Client: A phenylalanine on one strand of my target, the putative septation protein SpoVG, offers its aromatic ring to a helical minibinder.

The target sequence is MEITKIEIRPMQNEGNLKAFCSVIFDNVFIVHSVKVIEGRNGLFVAMPSRKENNGEFRDIAHPIDNSFRLSLEEQVLHRYQEEIGHSHNGLSAHIITEDVKI

The starting binder is GPEEDERAMQAMLAGLPSLASSFRYLVYLIDGGDPDYSKADIRAQARSITRRFARRSSRAGEFRRLLRRLLRRLQ

Predicted starting complex, target first:
């Protein structure tokens, strides 16, 4: 199973939620509401979850293999960093070389 | 401090990836990350995670003590 596309939607505010993401697997399956969050020890990725009747919050979609879990997190965070670099590059693309290329 | 407490709890959860994931999200909620989650919701989650950890580890008392310190931020 391969991650074939990651869509990043950065938040425009100063909160710890940095982005909503959509992850496409094998070009045939999509998981929405994946999140990039600024934790106390750096950025991490949270899978979509819901509140259950017993008070628990459970992921409704998640990796079960640890190796894949780490790979998914690494790929989402890499794409996030690219996207926020491109956002700085977007409307000011010709100016962004000053901010990014150092 | 709070970062050291969080790291200690995360280390306790290292062999339990589902609980580790839930705990990181709980910390995000404690820090006010989602206003749809009330203080009562967050405390219920903390109890749930601790209960789940207690079924897997004898260190639940230490985990609960550390988590109680983090929960002081909810007021």
């Amino acid at each position: 199973m391969e991650i074939t596309k990651i869509e990043i939607r950065p938040m425009q505010n100063e909160g710890n939620l940095k982005a909503f993401c959509s992850v496409i697997f094998d070009n045939v399956f999509i998981v929405h509401s994946v999140k990039v969050i600024e934790g106390r020890n750096g950025l991490f990725v949270a899978m979509p979850s819901r509140k259950e009747n017993n008070g628990e919050f459970r992921d409704i979609a998640h990796p079960i293999d640890n190796s894949f879990r780490l790979s998914l997190e690494e790929q989402v965070l890499h794409r996030y960093q690219e996207e926020i670099g491109h956002s700085h590059n977007g409307l000011s693309a010709h100016i962004i070389t000053e901010d990014v290329k150092i | 401090g709070p970062e050291e407490d969080e790291r200690a709890m995360q280390a306790m959860l290292a062999g339990l990836p589902s609980l580790a994931s839930s705990f990181r999200y709980l910390v995000y909620l404690i820090d006010g990350g989602d206003p749809d989650y009330s203080k009562a919701d967050i405390r219920a989650q903390a109890r749930s995670i601790t209960r789940r950890f207690a079924r897997r580890s004898s260190r639940a008392g230490e985990f609960r003590r550390l988590l109680r310190r983090l929960l002081r931020r909810l007021q």

Consultant: That ring is the target's F57, near its E56 and K51. The site also includes I37 and F44 on strands, R40 in a loop and E73 on a helix. All structures and binding outcomes here are computed, not measured. Each step makes substitutions in the parent, the best binder so far.

Client: How does S22R/R73Q alter recognition of the target?

Consultant: Predicted recognition improves, and this becomes the parent. In the binder's second helix, S22 has no steady contact, whereas the longer R22 lies against the target's F57 and hydrogen-bonds to its backbone. In the fourth helix, Q73 replaces a positive charge near the target's R40 with a hydrogen bond. Either could help.

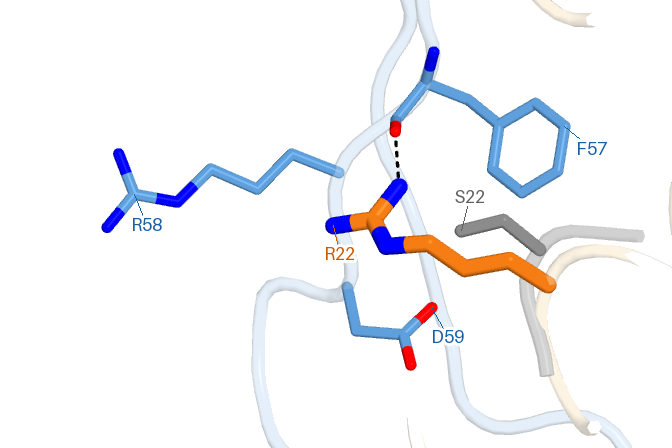
S22R beside the target's F57, R58 and D59, with the old side chain gray, the new one orange and target residues blue. Throughout, dashed lines are the polar contacts of just the one model drawn; the text counts only contacts that most of the models share.

Client: Is Q45N/Q73R a gain, a loss or neutral for binding?

Consultant: A predicted gain, and both carry forward. In the third helix, the shorter N45 keeps glutamine's contacts with the target's E56 and F57 and adds a hydrogen bond to the G55 backbone. That probably outweighs restoring the like charge beside R40.

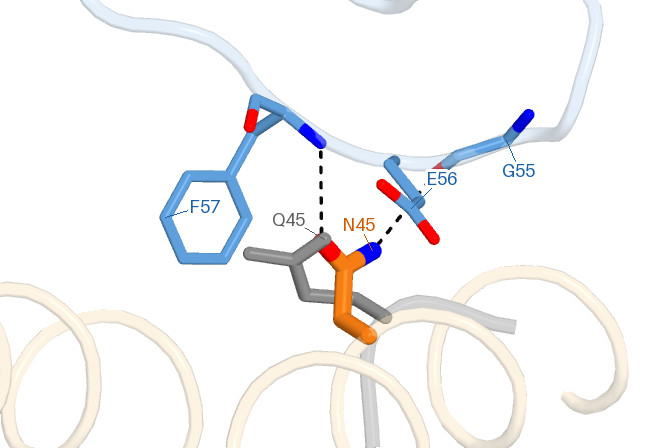
Q45N with the target's G55, E56 and F57.

Client: Does Q10M/D31V weaken the interaction?

Consultant: Yes, in the model, so the parent stays. The binder's D31, in the second helix, forms a salt bridge with the target's R40, which uncharged valine cannot replace. That seems the likelier cause, since Q10 only grazes the target.

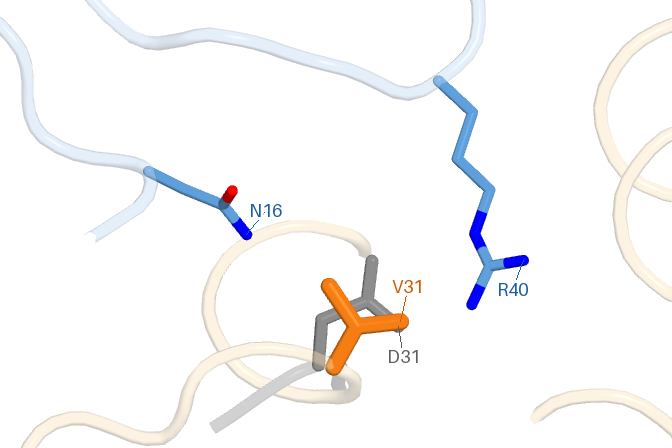
D31V with the target's N16 and R40.

Client: What does S21T/N45Q do to recognition?

Consultant: Predicted recognition worsens sharply. Glutamine at 45 still bonds to the target's F57 backbone but loses G55 and E56, suggesting that side-chain length matters. T21 adds only glancing contacts, and the binder's D36 loses its backbone bond to the target's K51.

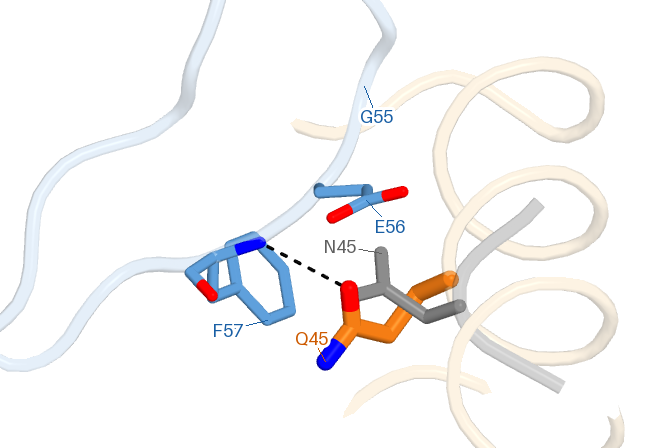
N45Q with the target's G55, E56 and F57.

Client: How would you label L26N/N45S?

Consultant: A large predicted loss. S45 still touches the target's F57 but seems too short for asparagine's backbone hydrogen bonds. N26 gives up leucine's faint contact with that ring, and the binder's Y25 loses it too.

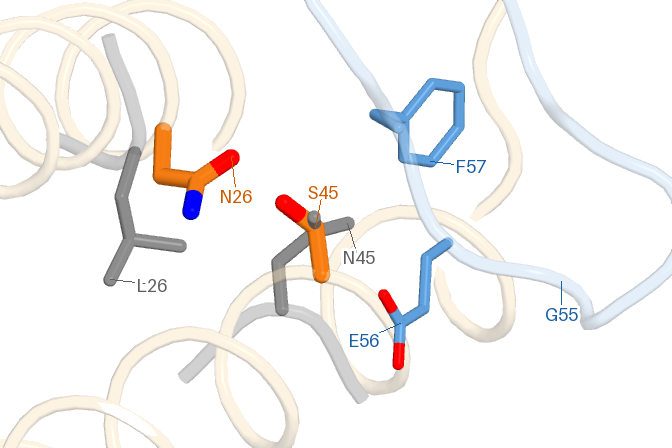
L26N/N45S with the target's G55, E56 and F57.

Client: Is the interaction weaker with S18F/Y28F?

Consultant: Yes, far weaker by prediction, with no reliable binding pose. The parent's Y28, in the second helix, rests against the target's N16 and I37. Phenylalanine removes its hydroxyl, while F18 adds bulk near the target's R69. Either could be responsible.

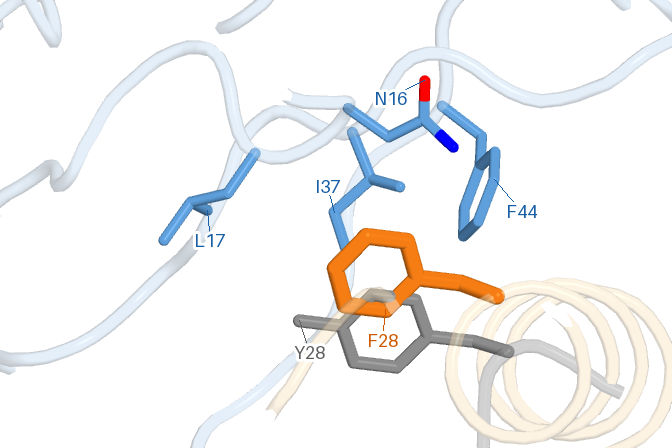
Y28F with the target's N16, L17, I37 and F44.

Client: How does R22M/N45K/S48H affect recognition?

Consultant: It is predicted to worsen greatly, leaving the binder's placement uncertain. R22 and N45 both hydrogen-bond to the target's F57 backbone; methionine's side chain cannot do that, and lysine is much longer than asparagine. H48 also adds bulk near the target's E56.

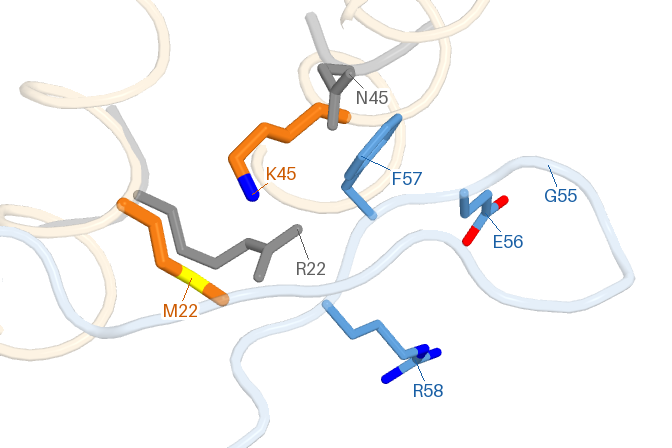
R22M/N45K with the target's G55, E56, F57 and R58.

Client: Gain, loss or neutral for E6Y/D31S?

Consultant: A large computed loss, with a different pose. The binder's E6, in the first helix, and D31 each pair with the target's R40. Neither replacement holds a steady contact, suggesting that those acids help position the binder.

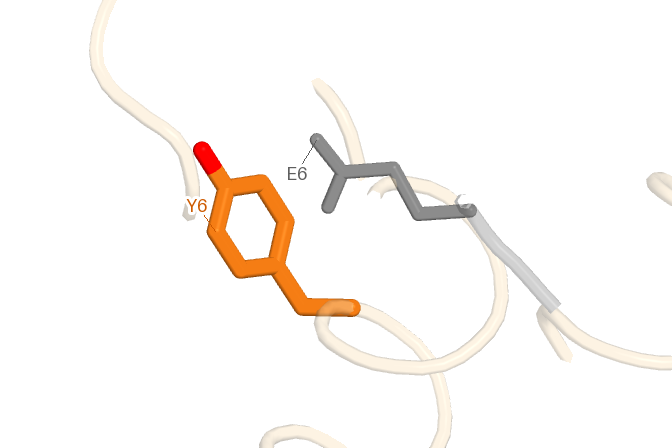
E6Y, with the old binder laid onto the new pose and no target residue close enough to draw.

Client: Does Q10R/R22K/R73K weaken binding?

Consultant: Yes, predicted binding weakens. Yet K22 keeps arginine's contacts with the target's F57, R10 only brushes the target's N41, as glutamine does, and K73 remains a like charge near R40. The contacts don't explain this result.

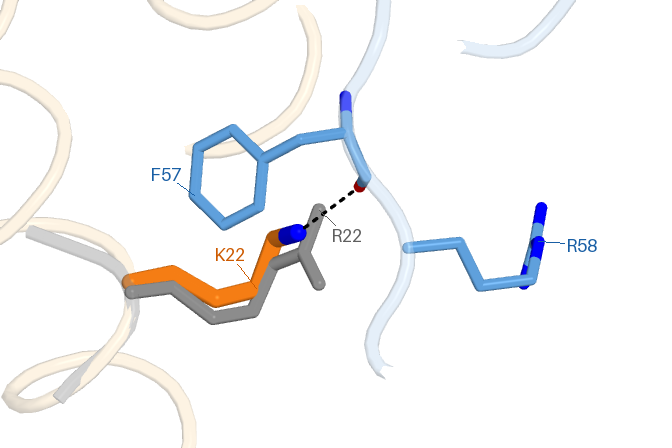
R22K with the target's F57 and R58.

Client: How does recognition change with P2A/L16S/R73Q?

Consultant: It improves in the prediction, making this the parent. Q73 again trades repulsion from the target's R40 for a hydrogen bond, and the binder's S48 gains one to the target's E56. Positions 2 and 16 have little or no contact before or after, so Q73 is a plausible contributor, though it is not isolated.

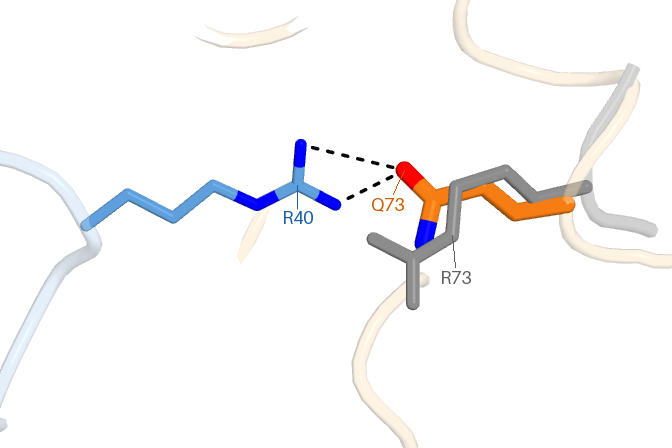
R73Q with the target's R40.

Client: Which label fits R24A/Q73R?

Consultant: Loss, predicted to be large. The binder's R24, in the second helix, lies against the target's F44 and forms a salt bridge with the target's E73. Alanine keeps only the F44 contact. The binder's R73 also restores the like charge near R40, so both may cost something.

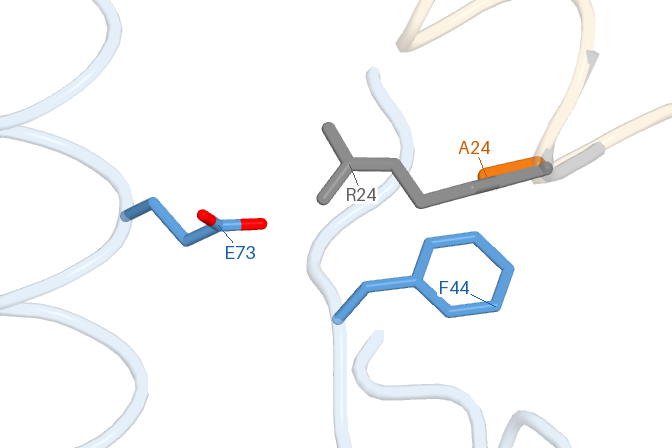
R24A with the target's F44 and E73.

Client: Does R7H/L26I/D41N loosen the interaction?

Consultant: Yes, greatly in the model, and no dependable pose emerges. In the parent, R7 hydrogen-bonds to the target's N41, and the third helix's D41 pairs with the target's K51. Histidine has less reach and asparagine lacks the charge. I26 alters a marginal contact with F57, and the effects cannot be separated.

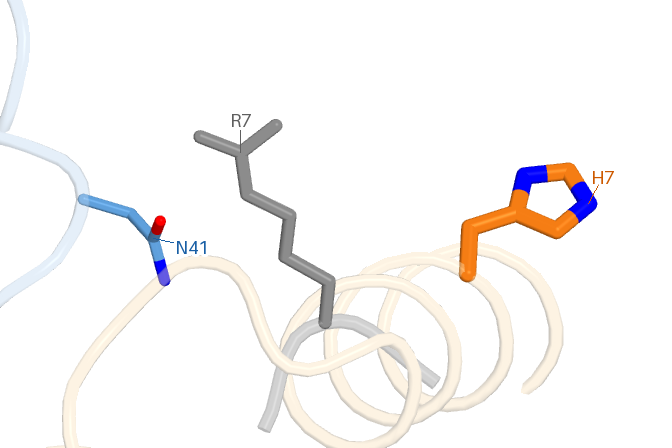
R7H near the target's N41, with the variant laid onto the parent's pose.

Client: What happens to recognition with E6R/Y25S/I30S?

Consultant: Predicted recognition falls steeply, with no trustworthy pose. The binder's Y25 spans the target's I37, A46 and F57, a nonpolar surface that serine is too small to cover. R6 reverses a charge that pairs with R40, and S30 shrinks a side chain at the edge of the interface.

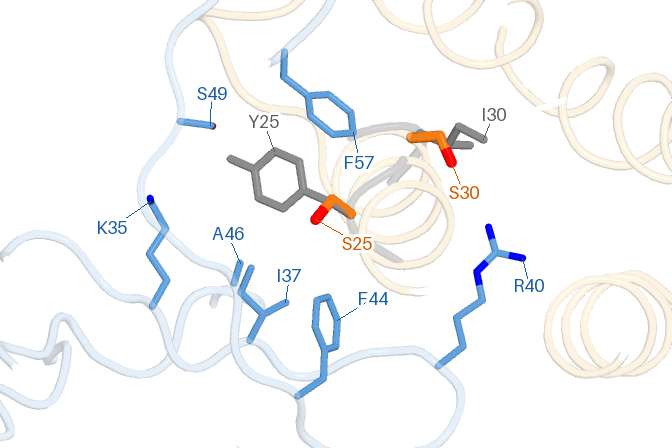
Y25S/I30S laid onto the parent's pose, with target residues including I37, R40, A46 and F57.

Client: Would you call R24N/D31L a gain, a loss or neutral?

Consultant: A large predicted loss, without a convincing pose. The substitutions remove the charges that pair with the target's E73 and R40, respectively, which probably matters at both positions.

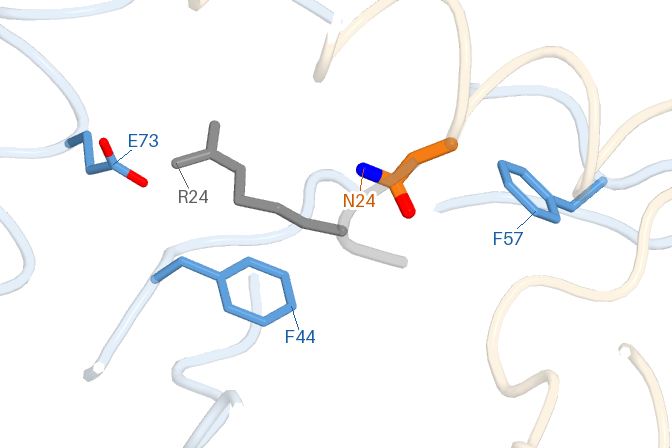
R24N laid onto the parent's pose, with the target's F44, F57 and E73.

Client: Does D31F/D41A weaken the interaction?

Consultant: Yes, severely by prediction, and the pose is unresolved. Nonpolar side chains replace the acids facing the target's R40 and K51. Even a large ring at 31 appears to be no substitute for charge, though A41 may share the blame.

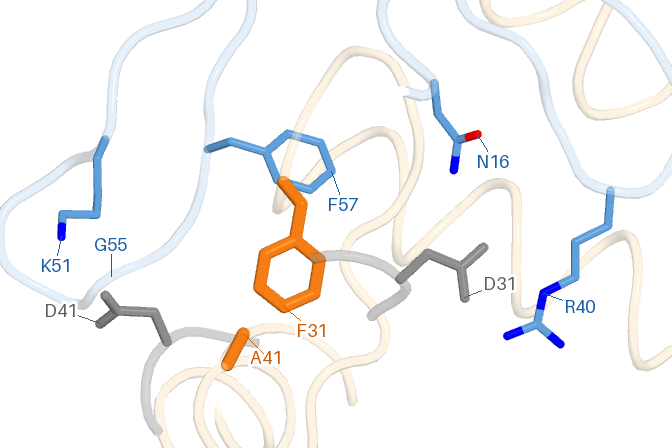
D31F/D41A laid onto the parent's pose, with target residues including R40 and K51.

Client: How does S21M/Y28L alter recognition?

Consultant: Modelled recognition is much worse, with no credible pose. Leucine lacks the flat ring and hydroxyl that Y28 presents to the target's N16 and I37. Methionine may also crowd position 21, where serine just skims the target's R69.

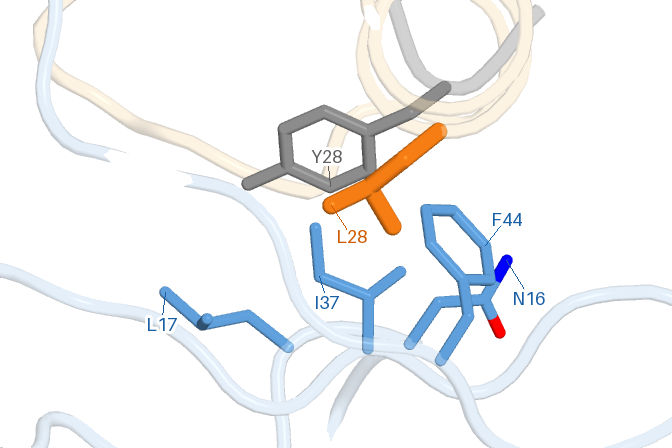
Y28L with the target's N16, L17, I37 and F44.

Client: And your label for R22S/N45Q?

Consultant: A large predicted loss. Both revert to starting residues: S22 loses hold of the target's F57, and Q45 keeps F57 but loses G55 and E56. This supports the value of R22 and N45 as a pair.

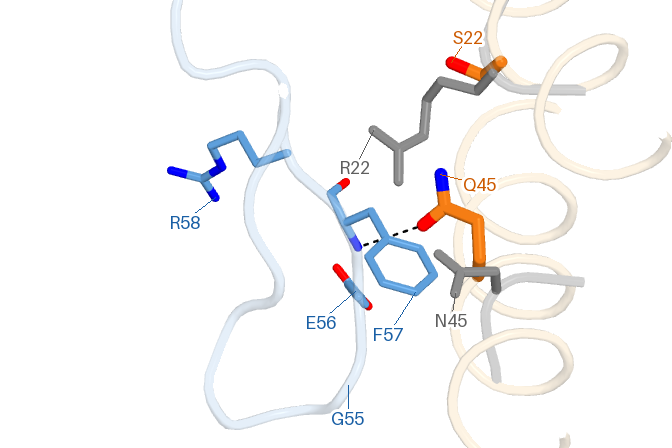
R22S/N45Q with the target's G55, E56, F57 and R58.

Client: Is binding weakened by R7W/Y28D?

Consultant: Yes, predicted binding is far weaker, and no pose is assured. Aspartate puts a charge where tyrosine meets the target's nonpolar I37, while bulky tryptophan replaces the arginine bonded to the target's N41. Either may disrupt the fit.

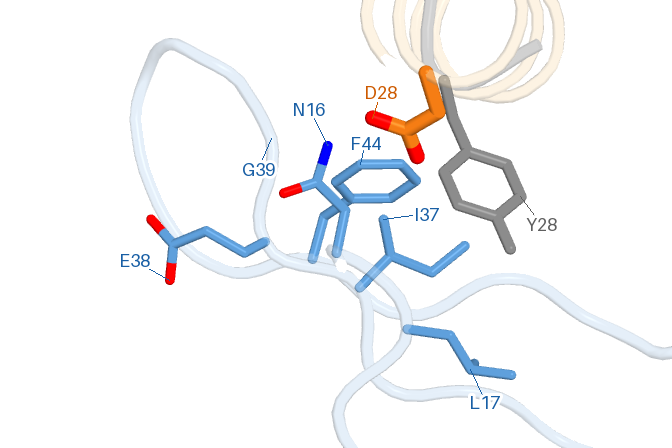
Y28D laid onto the parent's pose, with target residues including N16, L17 and I37.

Client: Which design comes out best?

Consultant: The parent carrying P2A/L16S/S22R/Q45N/R73Q. It is predicted to bind far better than the start, with a confidently modelled interface.

Its sequence is GAEEDERAMQAMLAGSPSLASRFRYLVYLIDGGDPDYSKADIRANARSITRRFARRSSRAGEFRRLLRRLLRQLQ

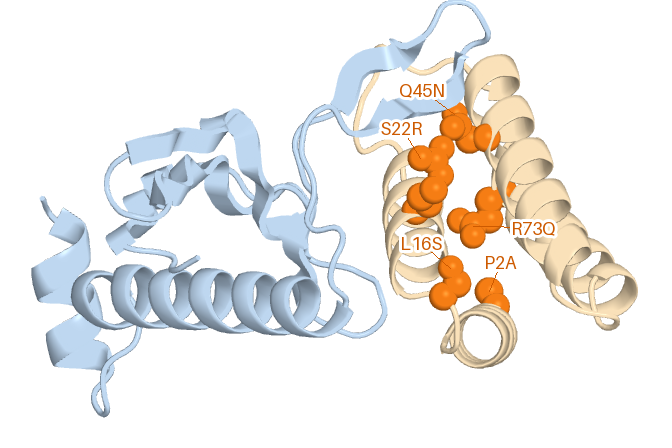
The final complex, with the target pale blue, the binder pale orange and side chains that differ from the start as orange spheres.

Client: What does this target want from a binder?

Consultant: The predictions favor gripping the target's F57 by both ring and backbone. The binder's R22 and N45 supply backbone hydrogen bonds, with N45 also reaching G55, while Y25, L29 and Y37 lie against F57. They also favor tyrosines at binder positions 25 and 28 over the target's I37.

Around these, they favor complementary charges: the binder's E6 and D31 for the target's R40, D41 for K51, and R24 for E73. Neutral glutamine at binder position 73 appears to suit R40 too.

They disfavor removing those charges, replacing the tyrosines, or lengthening or shortening N45. Since every step combines substitutions, each single-position preference remains an inference.